Design review of a minibinder against a HEAT repeat-containing protein

The target was a HEAT repeat-containing protein from Actinomycetes, possibly a single domain of a larger chain. The site spanned several helices and their neighbouring loops, and the 71-residue binder lay against it with its second and third helices. Every structure and binding outcome described here is a computed estimate, and none was measured.

Target sequence: MTGPEFDECDCPENVDASLDRAEPGAGPALLWLVLDESHPAAVVLPRIKRGLRSRDPQTRANALQSLGHFGRLHREIDDESLALLRIALHDRTVLGGYQLRGYADNAAGDIGSFVPRHRLPRWLRRRHAGPWRPRPLRR

Starting binder: MTIKEKFDKLPKQIKELKKDHPSRDVRQIEKQYNNQYKQFLKSGSVSPSTEKPFEKLIEYLEEKIERVEEQ

Predicted structure:
Amino acid sequence: MTGPEFDECDCPENVDASLDRAEPGAGPALLWLVLDESHPAAVVLPRIKRGLRSRDPQTRANALQSLGHFGRLHREIDDESLALLRIALHDRTVLGGYQLRGYADNAAGDIGSFVPRHRLPRWLRRRHAGPWRPRPLRR
Amino acid sequence: MTIKEKFDKLPKQIKELKKDHPSRDVRQIEKQYNNQYKQFLKSGSVSPSTEKPFEKLIEYLEEKIERVEEQ
Repeated sequence: MTGPEFDECDCPENVDASLDRAEPGAGPALLWLVLDESHPAAVVLPRIKRGLRSRDPQTRANALQSLGHFGRLHREIDDESLALLRIALHDRTVLGGYQLRGYADNAAGDIGSFVPRHRLPRWLRRRHAGPWRPRPLRR
Repeated sequence: MTIKEKFDKLPKQIKELKKDHPSRDVRQIEKQYNNQYKQFLKSGSVSPSTEKPFEKLIEYLEEKIERVEEQ
């Protein structure tokens, strides 16, 4: 799957290459990787963390979006990601009329809603009233 | 219905939600929509392989809207 002509949006190797080269498409590729839902957490989360550390604000914004979706879809998180998220909640860098901390706020909301509360630090639990769940069957 | 058409339906629903249920939850829904719409526009591509992830995101936004409407 790493052939020269297989540059599809949901390939982990293509995300790695984009991150390695600091390409403008690295952030979008990372977002598509998580939203595809065909990859296990062990494949997705390391790449999200790479994106969270990028010098490129667009890649960091997409990584924050991806982290929120990761928490929603996989129902888990690790301490390193939580530390990076906390830093990003104070990042006033402006991107397209919005601050990165706004992207972090959205991610924190999804993580607080979907990741089991016992795995969340106190600072994150304080931001959210409780878990969100899909609406149960009524009949 | 295309992904673009599904995105285009949400602003009206969000506007009505802001009018009828002003809350922090509604402001978060609006922020999430705007950020995802920006991402969709920047992709510059409309292909079957990129459609499924955005469709699932739209379903998530729709579920959040419905949850607020039931409050």

Each candidate was made from the reference, the best design up to that point, and compared with it. All mutations were in the binder.

The first candidate, Lys64Arg, changed a helix 3 lysine that formed a salt bridge with target Asp110. Predicted binding was about the same, and lysine was kept. Arginine preserved the bridge and added packing on target Phe114 in a shifted pose, suggesting that either positive side chain could serve here.

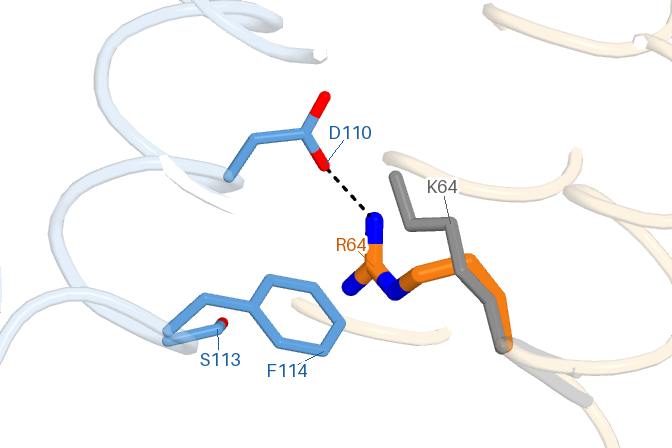
Lys64Arg, with the old binder overlaid on the new pose, showing the old side chain in gray, the new in orange and target Asp110, Ser113 and Phe114 in blue. Here and below, any dashes link polar atoms that lie close in one sampled model; some don't hold up in repeat predictions, and the text doesn't count them.

Arg67Glu reversed the charge of a helix 3 residue that only grazed target Trp132. This candidate was a poorer predicted binder and could not be placed with confidence. So light a contact hardly explained the result, although an acid may be unwelcome beside that tryptophan.

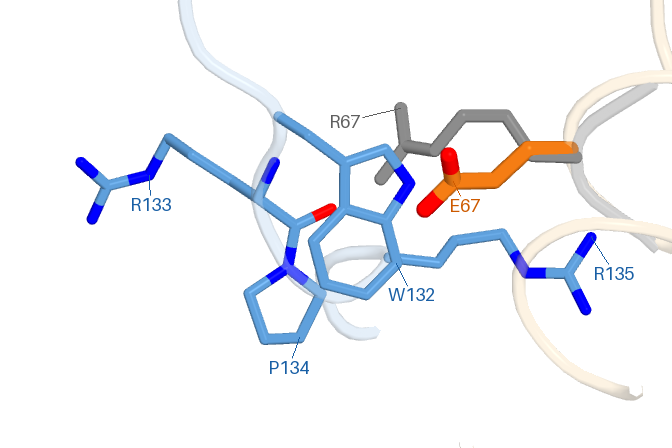
Arg67Glu overlaid on the reference pose, near target Trp132, Arg133 and Arg135.

Lys56Arg altered the helix 3 partner in a salt bridge with target Glu37. The predicted effect was negative, and no reliable pose emerged. Since the charge was conserved, the bulkier tip of arginine may have fitted this spot less well.

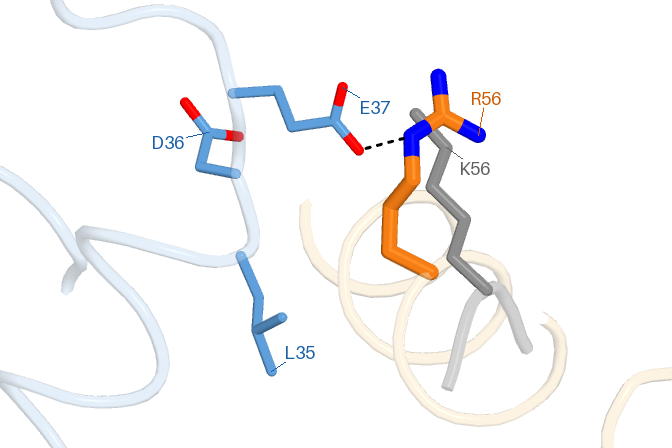
Lys56Arg beside target Leu35, Asp36 and Glu37.

Gln36Val, Arg67Gln and Glu70Met came together. On helix 2, Gln36 had brushed target Gln65 and His69; on helix 3, Arg67 had brushed target Trp132 and Glu70 had no consistent partner. The candidate was predicted to bind worse. Its placement was uncertain, and those sparse contacts pointed to no particular cause.

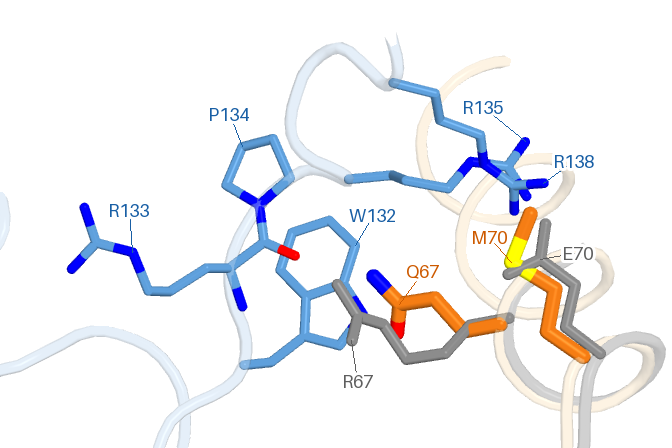
Arg67Gln and Glu70Met overlaid on the reference pose, near target Trp132, Arg133, Arg135 and Arg138.

Another candidate combined Asn35Asp, Leu57Asn and Glu66Ile. Asn35 on helix 2 had rested against target Tyr103 and Leu57 on helix 3 against target His69, while Glu66 made no lasting contact. The set was expected to reduce affinity and gave no dependable pose. Making two packing residues charged or polar plausibly hurt, though their effects could not be separated.

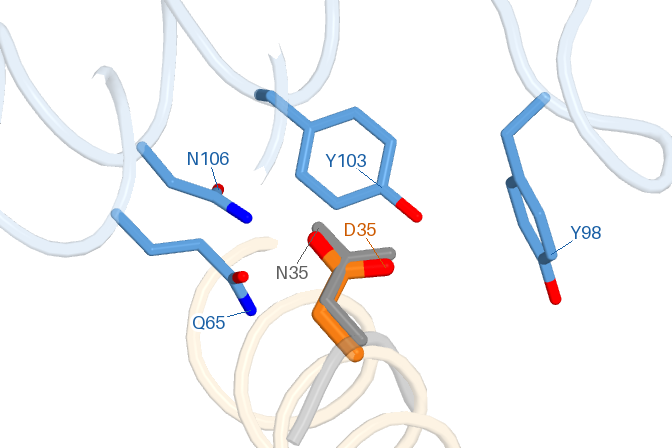
Asn35Asp overlaid on the reference pose, among target Gln65, Tyr98, Tyr103 and Asn106.

Lys31Phe replaced a helix 2 lysine that paired with target Asp105. The result was a better predicted binder and became the reference. The ring lay against target Tyr98, Gly102, Tyr103 and Asn106. Binder Gln28, Asn35 and Gln36 also gained hydrogen bonds, while binder Lys38 lost its packing on target Tyr98. Glycine leaves room on a helix surface, and covering that space beside two tyrosines probably outweighed the lost salt bridge.

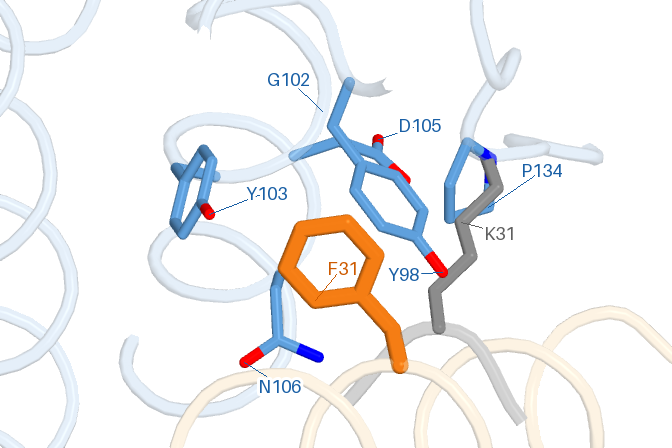
Lys31Phe with target Tyr98, Gly102, Tyr103, Asp105 and Asn106.

One turn along, Asn35Val changed a residue that now packed against target Tyr98 and Tyr103 and hydrogen-bonded to the latter. The predicted effect was strongly positive, and valine was carried forward. It kept both packing contacts without the hydrogen bond. Binder Lys38 gained a bond to the backbone of target Gly96, while binder Gln36, Gln39 and Phe40 each lost a contact. The likely advantage was that a small nonpolar group costs less to bury against aromatic rings than an amide does.

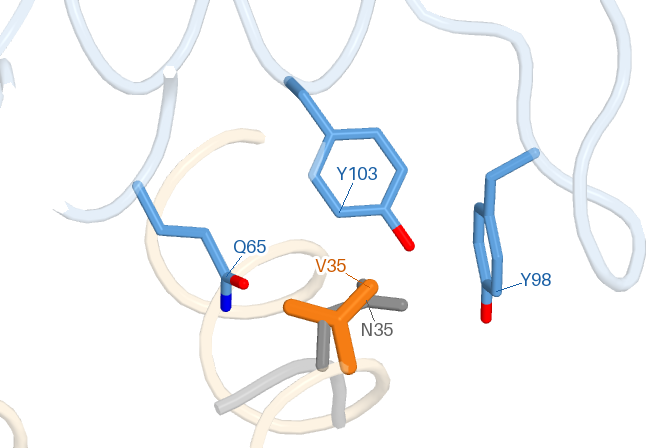
Asn35Val with target Gln65, Tyr98 and Tyr103.

Gln36Phe put a ring where glutamine had lightly touched target Gln65 and His69. This candidate was predicted to bind far worse. Phenylalanine made no closer contact, and the pose moved. Binder Val35 left target Tyr98, binder Tyr60 left target Phe114, and the backbone of binder Gln28 lost its bond to target Asn106. The extra bulk apparently displaced useful contacts without supplying its own.

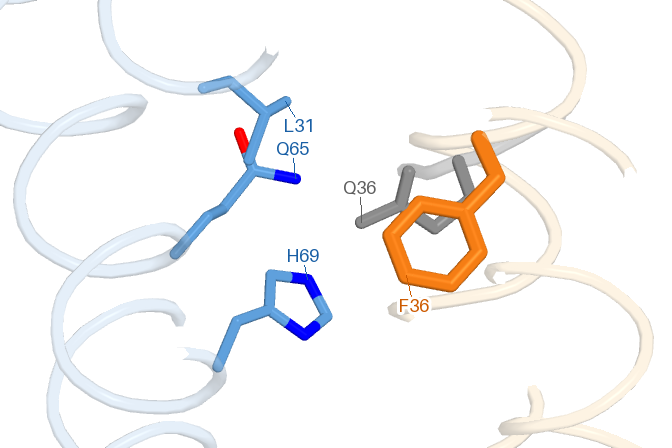
Gln36Phe with target Leu31, Gln65 and His69.

Gln32Tyr, Lys56Glu and Tyr60Met were tried as a group. Gln32 on helix 2 had skimmed target Asn106. Lys56 had paired with target Glu37 and bonded to the backbone of target Leu35. Tyr60 on helix 3 had packed on target Arg72, Asp110, Phe114 and Trp132, with a hydrogen bond to Asp110. The group was expected to reduce affinity sharply, and its pose was unresolved. An acid facing target Glu37 and the loss of a well-connected ring were both plausible causes.

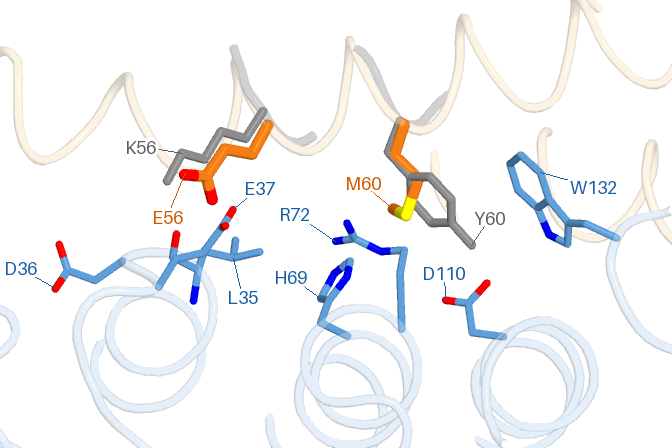
Tyr60Met and Lys56Glu overlaid on the reference pose, with target Glu37, Arg72, Asp110 and Trp132.

Glu63Pro changed a helix 3 residue lying against target Trp132. It was a much poorer predicted binder. Proline found no stable partner and the binder shifted, losing hydrogen bonds to target Gly96, Asp105 and Asn106. A few contacts formed elsewhere, but binder Glu59 also approached the like-charged target Glu37. Proline lacks the backbone hydrogen that a helix needs, so distortion was the probable cause.

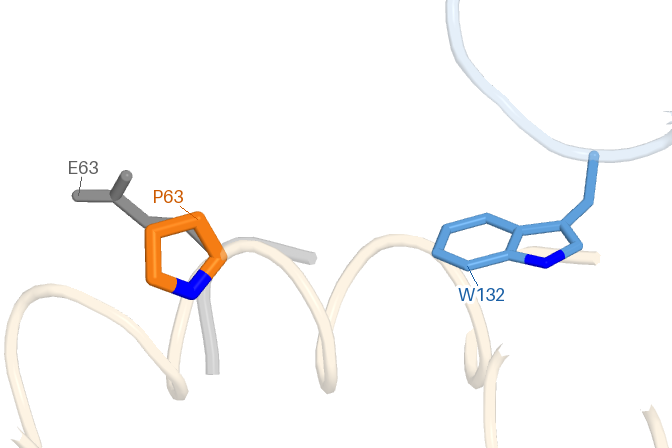
Glu63Pro next to target Trp132.

Arg67Tyr and Glu70Ser altered the far end of helix 3. In this reference, Arg67 packed on target Trp132 and bonded to the backbone of target Arg133, and Glu70 formed a salt bridge with target Arg135. The pair was expected to enhance affinity, and both were adopted. Tyrosine kept the arginine's contacts and added packing on target Arg133, while Ser70 bonded to target Arg135 through its own backbone. A ring may have suited this loop, but neither mutation was tested alone.

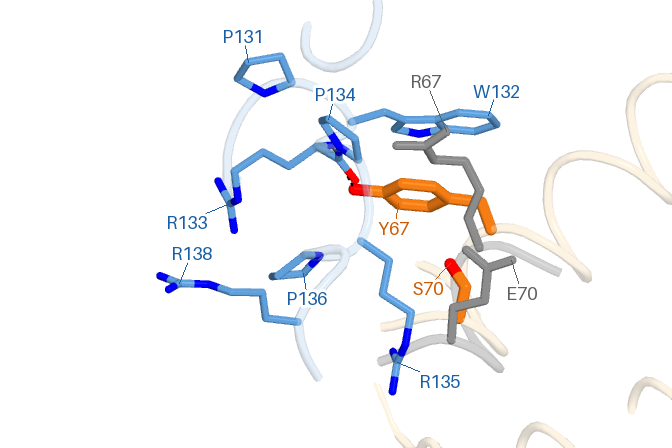
Arg67Tyr and Glu70Ser along the target stretch that includes Trp132, Arg133 and Arg135.

The next candidate carried Arg24His, Gln32Asn and Leu57Phe. Arg24 on helix 2 had paired with target Asp105 while sitting near the like-charged target Arg127. Gln32 had grazed target Asn106, and Leu57 had nestled against target Trp32, Leu35 and His69. The predicted effect was strongly negative. In a shifted pose, His24 and Asn32 hydrogen-bonded to target Asp105 and Asn106 respectively, but Phe57 made only glancing contact with target Leu35 and His69. The ring may have been too large for the leucine's niche, though the lost salt bridge could also have mattered.

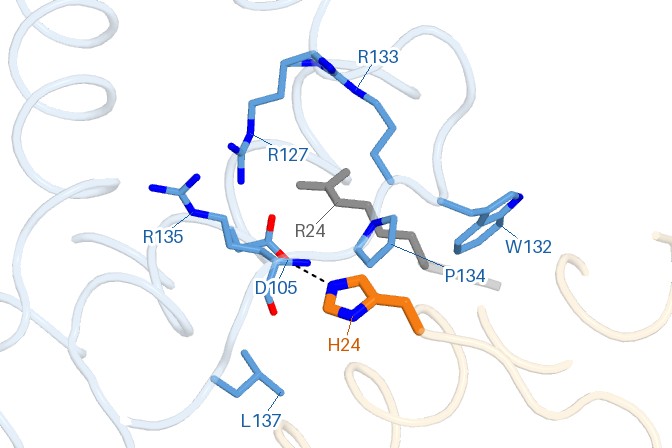
Arg24His with target Asp105, Arg127 and Trp132.

Phe31Ala and Tyr60Lys removed two rings. Phe31 had covered target Tyr98, Gly102, Tyr103 and Asn106, and Tyr60 had contacted target His69, Arg72, Asp110, Phe114 and Trp132. Predicted binding was far worse, with no trustworthy pose. Alanine was presumably too small to cover its patch, and lysine was a poor substitute for a broad ring, but either could have driven the loss.

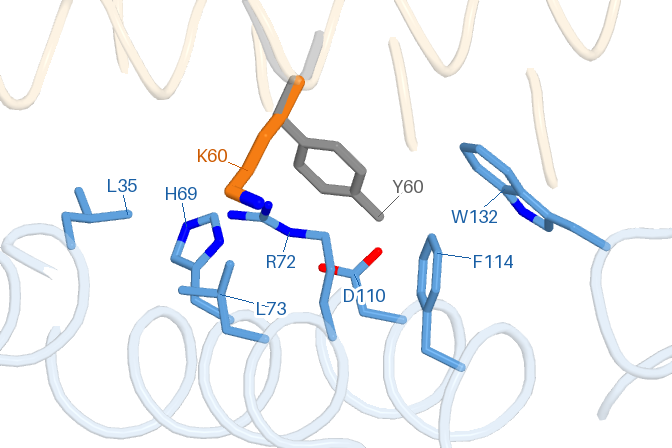
Tyr60Lys overlaid on the reference pose, among target His69, Arg72, Asp110, Phe114 and Trp132.

Phe31Asn and Tyr67Phe changed the same helix 2 ring and the tyrosine that engaged target Trp132 and Arg133. This too was a far poorer predicted binder. Asn31 kept only a faint contact with target Asn106, while Phe67 stayed on target Trp132 but lost Arg133. Binder Tyr60 also slipped off target Phe114. The larger loss of packing was at position 31, making it the likelier but unproven cause.

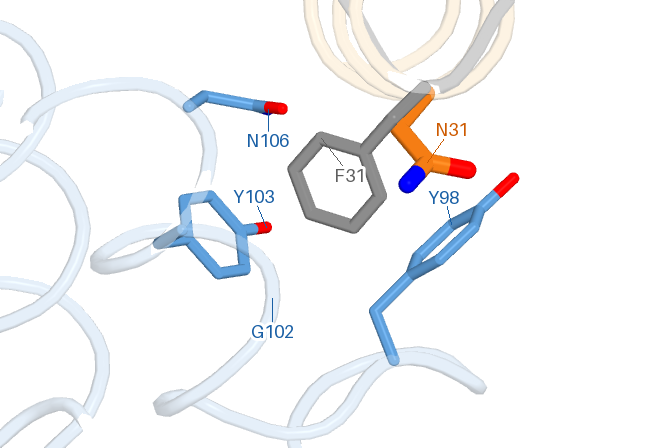
Phe31Asn with target Tyr98, Gly102, Tyr103 and Asn106.

Pro53Glu replaced a proline early in helix 3 that rested on target Trp32. Predicted affinity was essentially unchanged, and proline stayed. Glutamate packed on target Trp32 and Leu35, and binder Thr50 also reached Trp32, but the new charge lay near target Asp10 and Asp36. Added packing and repulsion may have cancelled out.

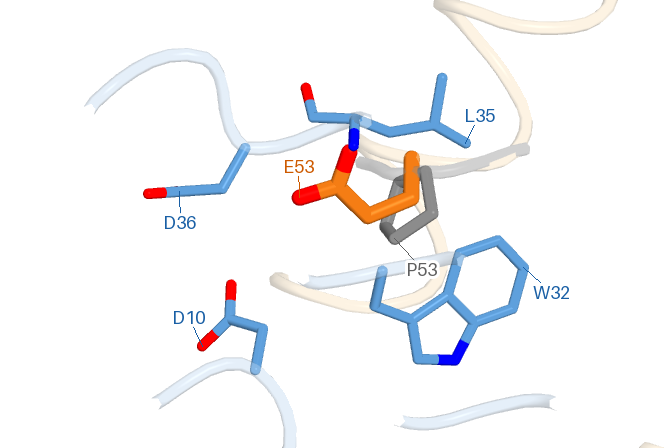
Pro53Glu with target Asp10, Trp32, Leu35 and Asp36.

Gln28Arg, Gln39Met and Ser43Ile all lay on helix 2. Gln28 had bonded to target Asn106 and the backbone of target Asp105, Gln39 had bonded to target Gln65, and Ser43 had no regular partner. This candidate was predicted to bind better and became the reference. Arg28 kept the hydrogen bonds and added a salt bridge to target Asp105 and packing as far as target Gly109, despite the nearby target Arg127. Met39 settled on target Leu31, and Ile43 on target Phe6 and Pro28. Binder Ser49 and Thr50 gained packing, while binder Tyr67 lost its hydrogen bond. Charge pairing and wider nonpolar coverage could both have helped, in unknown proportions.

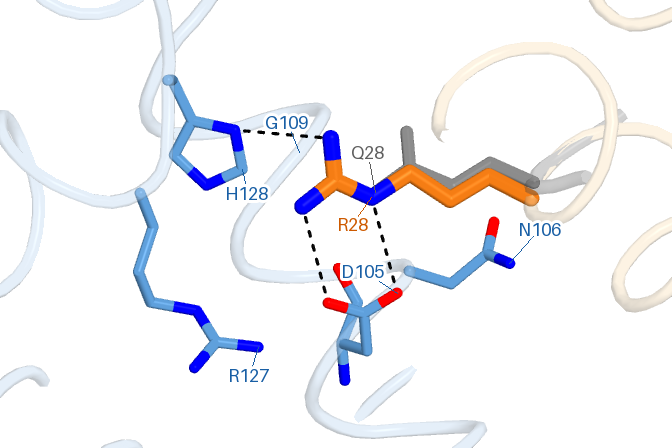
Gln28Arg with target Asp105, Asn106, Gly109 and Arg127.

Tyr67His exchanged a ring that now packed only on target Trp132. The predicted effect was neutral, so tyrosine remained. Histidine held the same contact, and binder Glu63 joined it there while binder Ser49 lost packing on target Asp7. A smaller ring seemed sufficient.

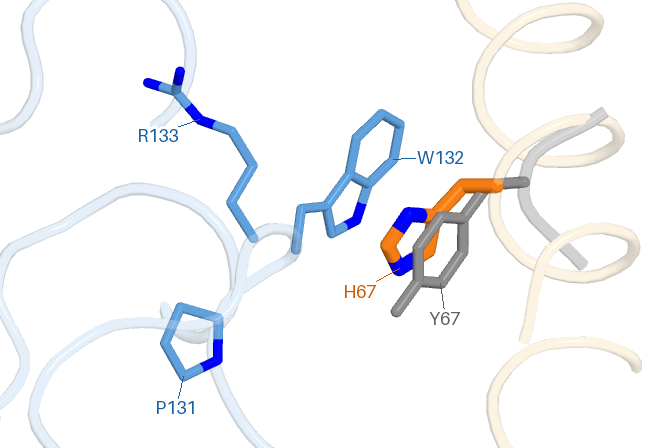
Tyr67His with target Pro131, Trp132 and Arg133.

Phe54Arg changed a helix 3 residue packed against target Trp32. The candidate was predicted to bind much worse. Arginine still touched the tryptophan, but the pose moved. Despite some new contacts, binder Arg28, Ile43 and Ser49 lost packing on target Asp105, Phe6 and Asp7 respectively. A charge in this nonpolar region probably disturbed how the helices sat.

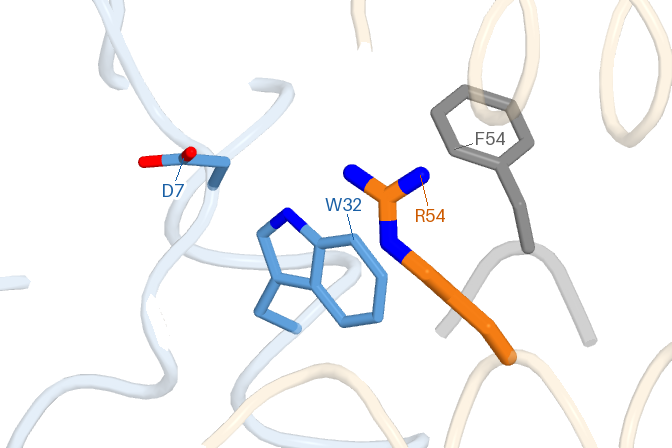
Phe54Arg with target Asp7 and Trp32.

The best design overall was the reference carrying Gln28Arg, Lys31Phe, Asn35Val, Gln39Met, Ser43Ile, Arg67Tyr and Glu70Ser. It was a far better predicted binder than the start, with a confidently modelled interface.

Final binder: MTIKEKFDKLPKQIKELKKDHPSRDVRRIEFQYNVQYKMFLKIGSVSPSTEKPFEKLIEYLEEKIEYVESQ

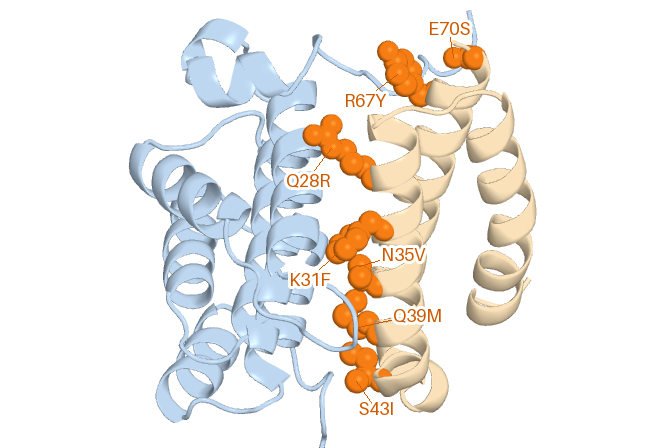
The final complex, with the target in pale blue, the binder in pale orange and side chains that differ from the start as orange spheres.

On binder helix 2, the predictions favored a ring at position 31 and a small nonpolar residue at 35, covering target Tyr98, Gly102 and Tyr103. These were the gains traced to single mutations. They also favored, as a group, arginine at 28 for target Asp105 and hydrophobic residues at 39 and 43 for target Leu31, Phe6 and Pro28.

On helix 3, they favored phenylalanine at 54 against target Trp32, lysine at 56 for target Glu37, lysine or arginine at 64 for target Asp110, and tyrosine or histidine at 67 against target Trp132. Leucine at 57 near target Leu35 and His69, and tyrosine at 60 between target Arg72, Asp110 and Phe114, also looked worth keeping, though they were changed only alongside other residues. The predictions argued against phenylalanine at 36, arginine at 54 or 56, proline at 63, glutamate at 67 and, less directly, small or polar replacements for the ring at 31.